# Side-chain changes in a minibinder against a glutaredoxin-like domain protein

The target was a glutaredoxin-like domain protein with the sequence: MAILSDQNRGDVEEVFAEMTDEVTAYVFTDDCEYCEDTVELNEELAELSDLYTLEVHDLDSELAEQYDADRYGSGPVTILTDGELEGVQYFGIPSGQEFGAYVRDIVAVSTGETGLDDDIKAELAEIDEPVNIKVFVTLTCPHCPRAVETAHKFAMENDNITSEMVEAQEYMELSQEFGVQGVPQVNINDHDGEFTGAQPEPQFLEQVKNALN

The starting design was a minibinder of 63 residues: RKLSVEEFYDIFLKIREEIRRRVVDFLREKGLEEKIEEFEEEFRRFMFKLEPYIHELYRLYRQ

Modelled complex:
Amino acid sequence: MAILSDQNRGDVEEVFAEMTDEVTAYVFTDDCEYCEDTVELNEELAELSDLYTLEVHDLDSELAEQYDADRYGSGPVTILTDGELEGVQYFGIPSGQEFGAYVRDIVAVSTGETGLDDDIKAELAEIDEPVNIKVFVTLTCPHCPRAVETAHKFAMENDNITSEMVEAQEYMELSQEFGVQGVPQVNINDHDGEFTGAQPEPQFLEQVKNALN
Amino acid sequence: RKLSVEEFYDIFLKIREEIRRRVVDFLREKGLEEKIEEFEEEFRRFMFKLEPYIHELYRLYRQ
């Protein structure tokens, strides 16, 4: 049975029709529990548009080293890129509630259009130091996708920003290190910034700016 | 025949939402609107604590 239902395939085809430029998903795998499912999910997505390409690499590969993809110890790790973008990252399978956000992220990388207000884009462009954003999620969390999408939009607007979806059950040790007791939980430069809940884009940006000061 | 990872987790999301909705509706019917916010907060925390068991069920299901 296909990973995607006939209904979901139709919905994805409509959204993928908006793609304009090629997007590559680098999926880094090891013997992890969700690695096969993540590859199969992306194989089915790649069937729905010639603009979406899947590349599967081992977590110990040279390309994984380039991205430091093994930094949390296991796959699946996904990086969406247009050839230059590096900061749109997923640690764990982008399925369940995250699937819709994953599809929309692919389109946003393709078009280069995040949909952020111009004043938010201008403020993001002023950030000139490294920012790491972790968004801890679970696959049944209804509010997590919005936080992940906002973080990934920020990474699309400024290459100093790396934003990571982190699936809390697949990365339990990391989640425990950050004291995750409910999702979404957002951490900015580790413990320099922390909040819970899906905050609107202006408030999310304010949290990022506060963490840098 | 096997459910995809998407379909498997969607079952739990639909059940979660139905329970939440029915409890909220019941609280409103009984005039206990002041309890709704507390319930939703506790429900969210409960669902997070339940996630390891859902993950375990999926692991066993895939075998």
């Amino acid at each position: 049975m296909a990973i995607l239902s006939d209904q979901n395939r139709g919905d994805v085809e409509e959204v993928f029709a908006e793609m304009t430029d090629e997007v590559t998903a680098y999926v880094f795998t090891d013997d992890c529990e969700y690695c096969e499912d993540t590859v199969e999910l992306n194989e089915e997505l790649a069937e729905l548009s010639d603009l979406y390409t899947l590349e599967v690499h081992d977590l110990d590969s040279e390309l994984a080293e380039q991205y430091d993809a093994d930094r949390y110890g296991s796959g699946p790790v996904t990086i969406l890129t247009d050839g230059e973008l590096e900061g749109v990252q997923y640690f764990g399978i982008p399925s369940g509630q995250e699937f819709g956000a994953y599809v929309r992220d692919i389109v946003a990388v393709s078009t280069g259009e995040t949909g952020l207000d111009d004043d938010i884009k201008a403020e993001l462009a002023e950030i000139d130091e490294p920012v790491n954003i972790k968004v801890f999620v679970t696959l049944t969390c209804p509010h997590c996708p919005r936080a992940v999408e906002t973080a990934h939009k920020f990474a699309m607007e400024n290459d100093n920003i790396t934003s990571e979806m982190v699936e809390a059950q697949e990365y339990m040790e990391l989640s425990q290190e950050f004291g995750v007791q409910g999702v979404p939980q957002v951490n900015i430069n580790d413990h320099d910034g922390e909040f819970t809940g899906a905050q609107p884009e202006p408030q999310f940006l304010e949290q990022v700016k506060n963490a840098l000061n | 025949r096997k459910l995809s990872v998407e379909e498997f987790y969607d079952i739990f999301l639909k059940i979660r939402e139905e329970i939440r909705r029915r409890v909220v509706d019941f609280l409103r019917e009984k005039g206990l609107e002041e309890k709704i916010e507390e319930f939703e907060e506790e429900f969210r925390r409960f669902m997070f604590k339940l996630e390891p068991y859902i993950h375990e069920l999926y692991r066993l299901y895939r075998q």

The site on the target consisted mostly of loops. These included the stretch from Thr138 to Pro142, the segment from Val180 to Val183, and Ala168 and Gln169, next to the strand residue Glu167. Glu33, Tyr34 and the helical Asp37 offered acidic and aromatic groups, while residues near the N-terminus and between Ile93 and Phe99 completed the surface.

All structures and changes in binding described here were computed, not measured. Each variant was made from the running best and compared with it.

## Arg44Asn

Replacing Arg44 with asparagine in the binder's second helix made predicted affinity far higher, and the variant became the running best. The starting design could not be placed reliably on the target, so the arginine had no contacts to compare. Asn44 only grazed target His143, too little to explain the gain. Removing a long, charged side chain may have relieved an obstacle to docking.

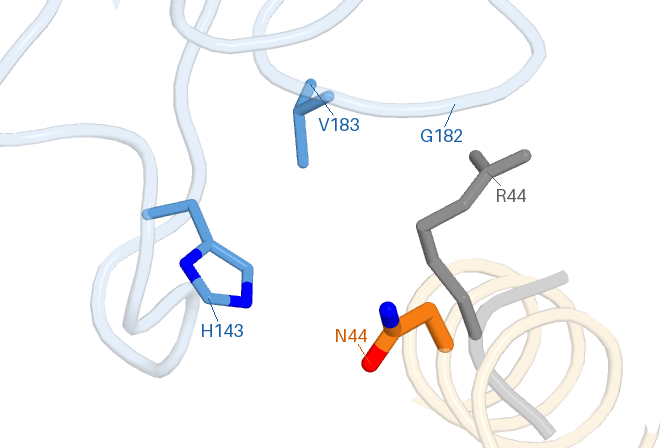
Arg44Asn near target His143, Gly182 and Val183, with the old side chain in gray, the new one in orange and target residues in blue. In every panel, a dashed line is a polar contact in that particular model; the text counts only contacts that most of the models share.

## Phe48Met

With Phe48Met, also in the second helix, the binder was predicted to bind far worse. The phenylalanine had rested against target Thr138 and the loop from Val180 to Val183, whereas the methionine variant had no dependable binding position. Hydrophobicity alone was apparently no substitute for a broad, rigid ring, and Phe48 was kept.

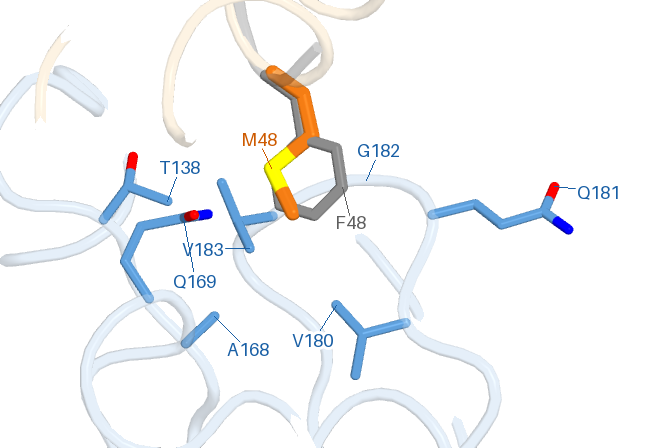
Phe48Met with target Thr138, Ala168, Gln169 and Val180 to Val183.

## Phe48Val

The modelled interface deteriorated sharply with Phe48Val. Of the ring's target partners, the short, branched valine brushed only Gln181 and Val183. Elsewhere, binder Glu6, Arg16 and Glu51 lost contacts with target Ile3, Thr140 and Gln169, respectively, suggesting that the ring helped seat the whole binder. The change was discarded.

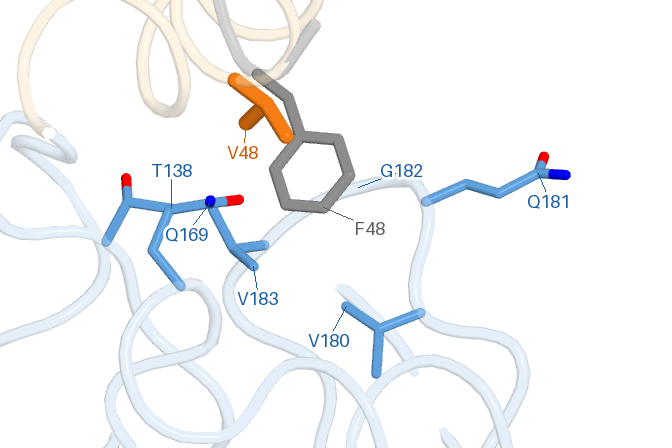
Phe48Val beside target Thr138, Gln169 and Val180 to Val183.

## Leu13His

Predicted affinity increased with Leu13His, in the binder's first helix. Leucine had lain against target Gly96, Gln97 and Thr140. Histidine packed against Gln97, Thr140 and Pro142, and hydrogen-bonded to Gln97 and the Thr140 backbone. A compact polar ring probably suited these loops because it could satisfy groups that leucine merely covered.

Binder Arg16 and Glu17 also gained packing against target Thr140 and Pro142, respectively, while binder Glu6 traded contacts with target Ile3 and Ser95 for a hydrogen bond to Asn8. The running best became Arg44Asn + Leu13His.

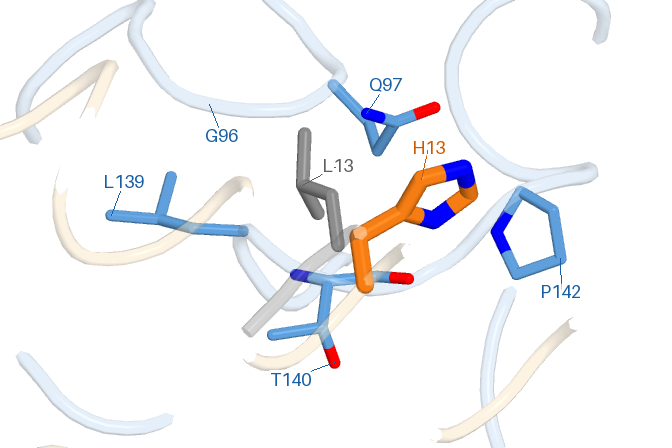
Leu13His among target Gly96, Gln97, Leu139, Thr140 and Pro142.

## Phe48His

Phe48His gave a far lower predicted affinity and was not retained. Histidine stayed against target Val180, Gln181 and Gly182 but lost the phenylalanine's contacts with Thr138, Ala168 and Val183. Together with the methionine and valine results, this suggested that the patch called for a side chain that was at once large, flat and nonpolar.

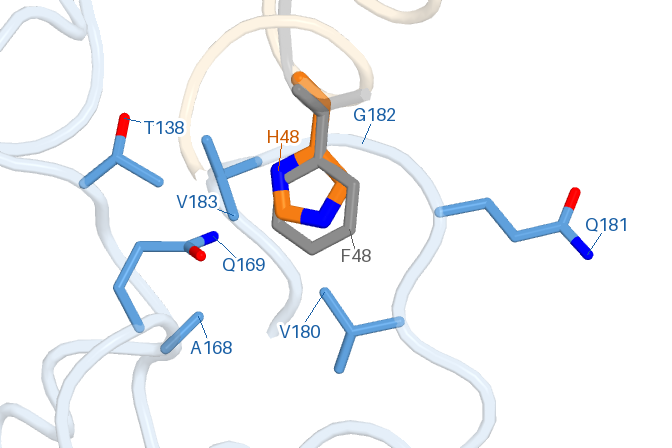
Phe48His with target Thr138, Ala168, Gln169 and Val180 to Val183.

## Arg16Gln

The first-helix variant Arg16Gln was predicted to bind worse, so arginine stayed. Both residues hydrogen-bonded to target Thr140, but only arginine also packed against it, perhaps because of its greater length. In the binder's other helix, Asn44 lost a hydrogen bond that it made in the running best to the target's Val183 backbone, and Glu51 lost its bond to target Thr138.

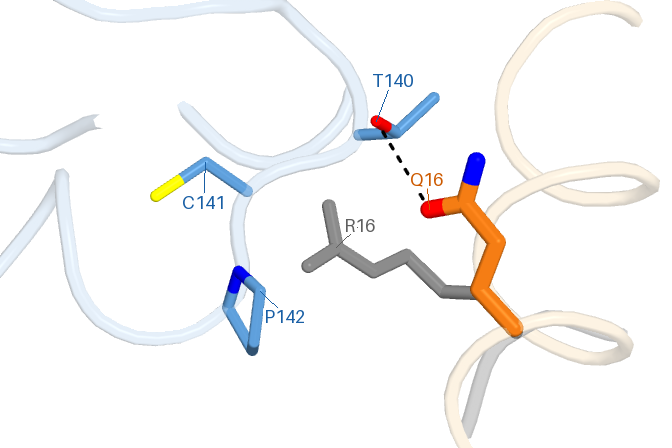
Arg16Gln beside target Thr140, Cys141 and Pro142.

## Tyr9Arg

Predicted affinity decreased greatly with Tyr9Arg, in the first helix, and the change was dropped. Tyrosine had leaned on target Leu139 and hydrogen-bonded to Tyr34. Arginine still met Leu139, reached Thr140 and bonded to Ser95 instead. Although binder Glu6 gained hydrogen bonds, binder Ser4 and Val5 lost their hold on target Ile3 and Tyr34, respectively. A flexible, charged group was plausibly a poor neighbour for the target's leucine.

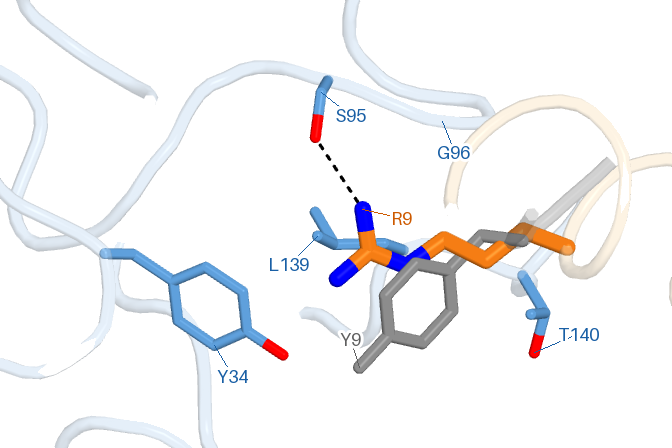
Tyr9Arg among target Tyr34, Ser95, Gly96, Leu139 and Thr140.

## Ile54Phe

Ile54Phe, in the second helix, left predicted affinity essentially unchanged. Isoleucine had scarcely reached target Thr140, and the larger phenylalanine settled against it. The added contact brought no evident benefit, and the running best kept Ile54.

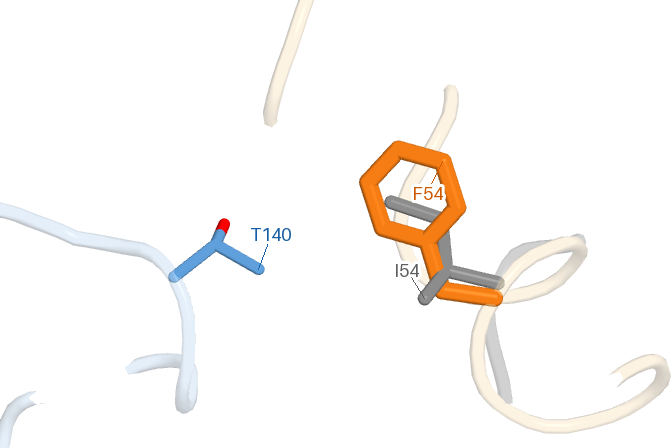
Ile54Phe next to target Thr140.

## His13Arg

With His13Arg, the modelled interface deteriorated. Arginine still lay against target Gln97, but lacked histidine's hydrogen bonds and its packing with Thr140 and Pro142. Binder Glu17 also parted from target Pro142. Since both leucine and arginine fared worse, the position seemed to reward the particular shape and bonding geometry of histidine, which was retained.

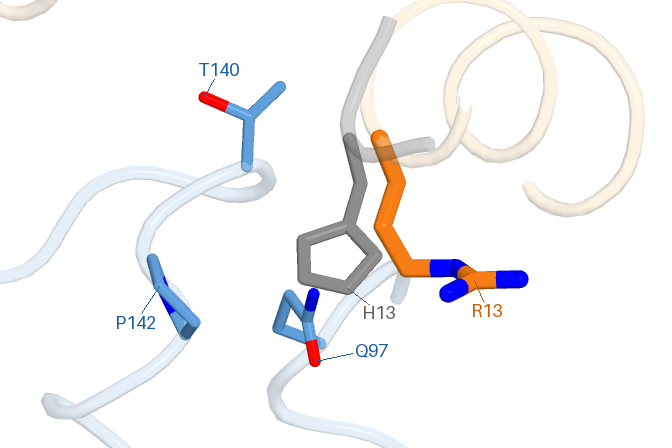
His13Arg with target Gln97, Thr140 and Pro142.

## Tyr58Asn

Predicted affinity was lower for Tyr58Asn, late in the second helix, and the variant was set aside. The binder's tyrosine had packed against target Tyr34 and hydrogen-bonded to Asp37. Asparagine replaced these contacts with a hydrogen bond to Tyr34, which apparently did not make up for the lost aromatic surface and reach.

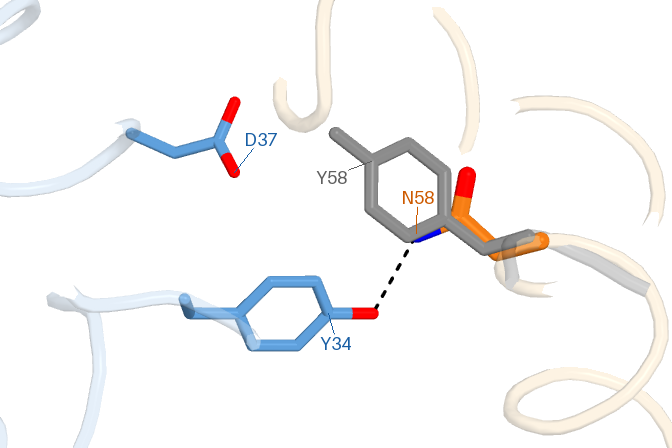
Tyr58Asn beside target Tyr34 and Asp37.

## Arg16Pro

The Arg16Pro variant was predicted to bind far worse and was not carried forward. Arginine's hydrogen bond and packing with target Thr140 vanished, and proline made no lasting contact of its own. Binder Val5 also left target Tyr34. Lacking a backbone amide hydrogen, proline may additionally have distorted the first helix, which would fit a larger penalty than glutamine's.

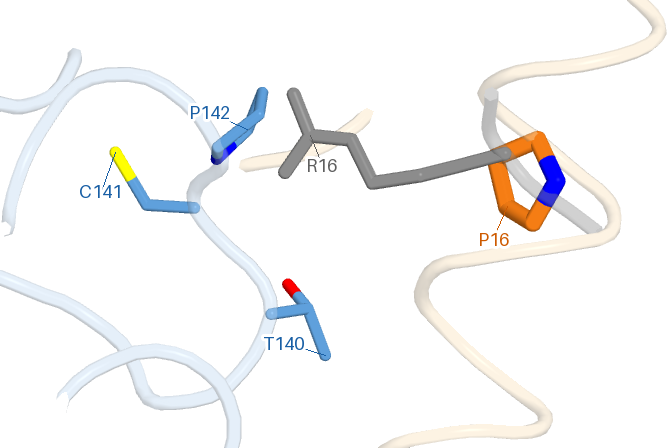
Arg16Pro with target Thr140, Cys141 and Pro142.

## Tyr9Phe

The modelled interface improved with Tyr9Phe, and the change joined the running best. Removing the hydroxyl ended the hydrogen bond to target Tyr34 but preserved the ring's packing against Leu139. Binder Glu51 exchanged its bond to target Thr138 for bonds to the backbone of Leu139 and Thr140, although it came near the like-charged Glu167. Binder His55 and Tyr58 lost hydrogen bonds to target Glu33 and Asp37, respectively.

Read alongside Tyr9Arg, the result suggested that the ring mattered and the hydroxyl was dispensable. The gain may have come partly from the resettling of binder Glu51.

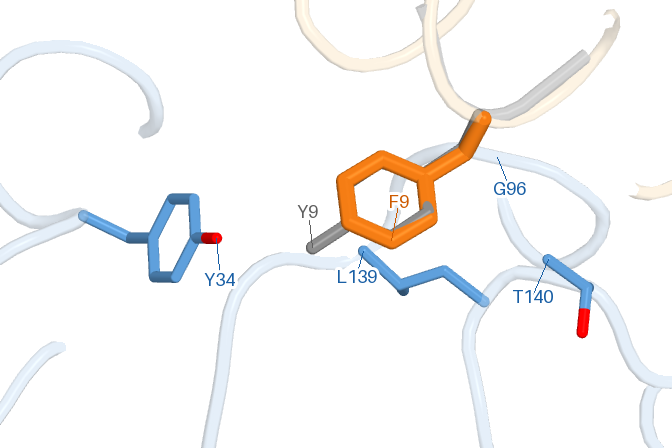
Tyr9Phe among target Tyr34, Gly96, Leu139 and Thr140.

## Glu51Asp

Glu51Asp, in the second helix, was predicted to bind about as well as the running best and was not adopted. The shorter aspartate gave up the hydrogen bonds to target Leu139 and Thr140 and bonded to Gln169, while remaining against Thr138 and near Glu167. New bonds from binder His55 to target Glu167 and from binder Tyr58 to target Asp37 may have offset the losses.

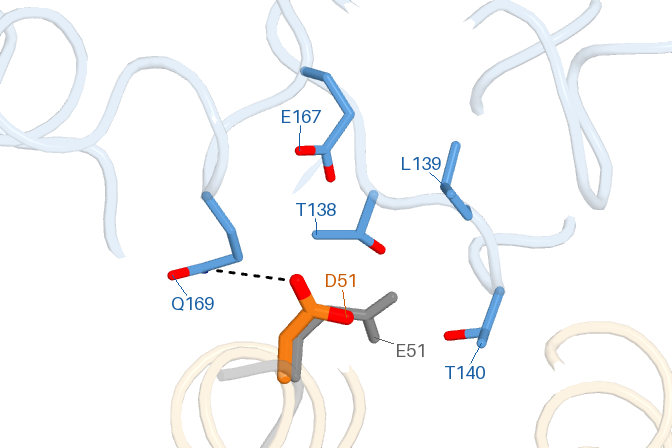
Glu51Asp with target Thr138 to Thr140, Glu167 and Gln169.

## Ser4Tyr

Ser4Tyr, in the loop before the first helix, decreased predicted affinity, and serine was kept. Serine had touched target Ile3 and hydrogen-bonded to its backbone. Tyrosine spread across target Ala2 to Ser5 without that bond. Binder Val5 lost its packing with target Tyr34 and Ile93, and the backbone of binder Glu6 lost its bond to target Ser95. The bulky ring seemed to gain surface at its neighbours' expense.

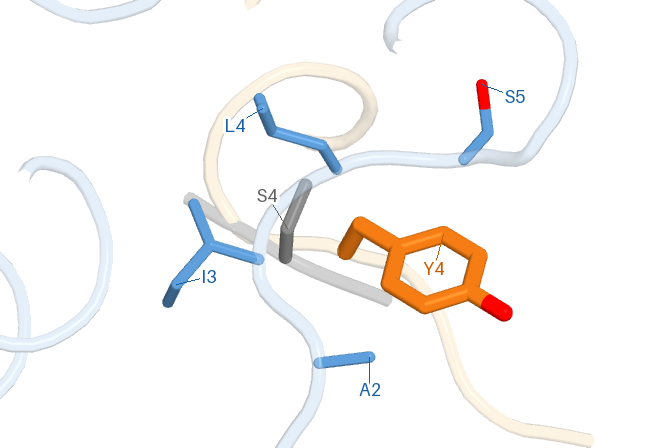
Ser4Tyr beside target Ala2, Ile3, Leu4 and Ser5.

## Pro52Glu

Predicted affinity was lower with Pro52Glu, in the second helix, so proline remained. Proline had sat against target Gln169, whereas glutamate lay against Met172. Binder His55 and Tyr58 gained hydrogen bonds to target Glu167 and Asp37, respectively. The lost Gln169 contact, or extra negative charge beside binder Glu51, may have outweighed these gains.

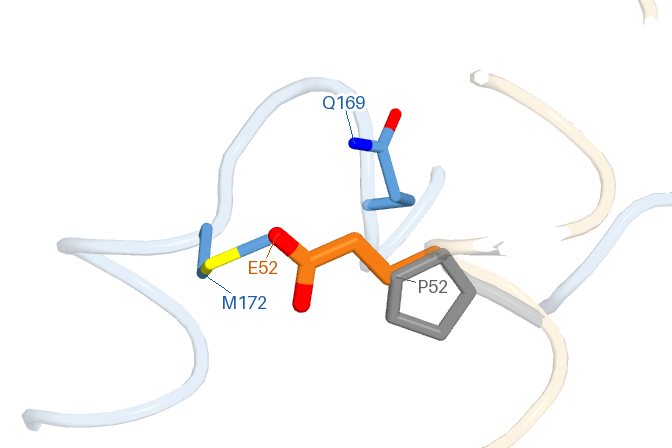
Pro52Glu with target Gln169 and Met172.

## Tyr9Phe + Leu13His + Arg44Asn

The best design overall carried Tyr9Phe + Leu13His + Arg44Asn. It was predicted to bind far better than the start, through a confidently modelled interface.

Its sequence was: RKLSVEEFFDIFHKIREEIRRRVVDFLREKGLEEKIEEFEEEFNRFMFKLEPYIHELYRLYRQ

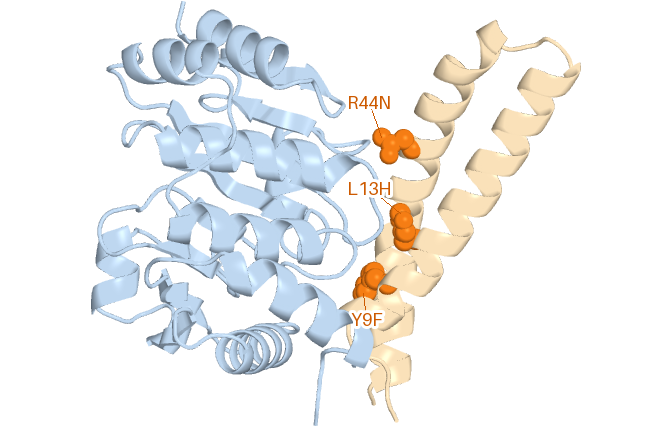
The whole final complex, with the target in pale blue, the binder in pale orange and the side chains that differ from the start as orange spheres.

## What the predictions favored

The predictions favored nonpolar rings at binder positions 48 and 9, with Phe48 against the target's Val180 to Val183 loop and Phe9 against Leu139. Around target Thr140 they favored side chains that both packed and hydrogen-bonded, as binder His13 and Arg16 did. Small polar residues suited binder positions 4 and 44, where they bonded to the target backbone. Binder Tyr58 and Pro52 were preferred against target Tyr34 and Gln169, respectively. Binder Arg59 and Arg62 formed salt bridges with the target's acidic patch at Glu33 and Asp37, although no variant tested them.

Binder position 51 tolerated either acidic residue, and position 54 either isoleucine or phenylalanine. The choices most strongly disfavored were replacing Phe48, placing arginine at position 9 or 44, and putting proline at position 16. The predictions also argued against a bulky ring at position 4, leucine or arginine at 13, shorter amides at 16 and 58, and glutamate at 52.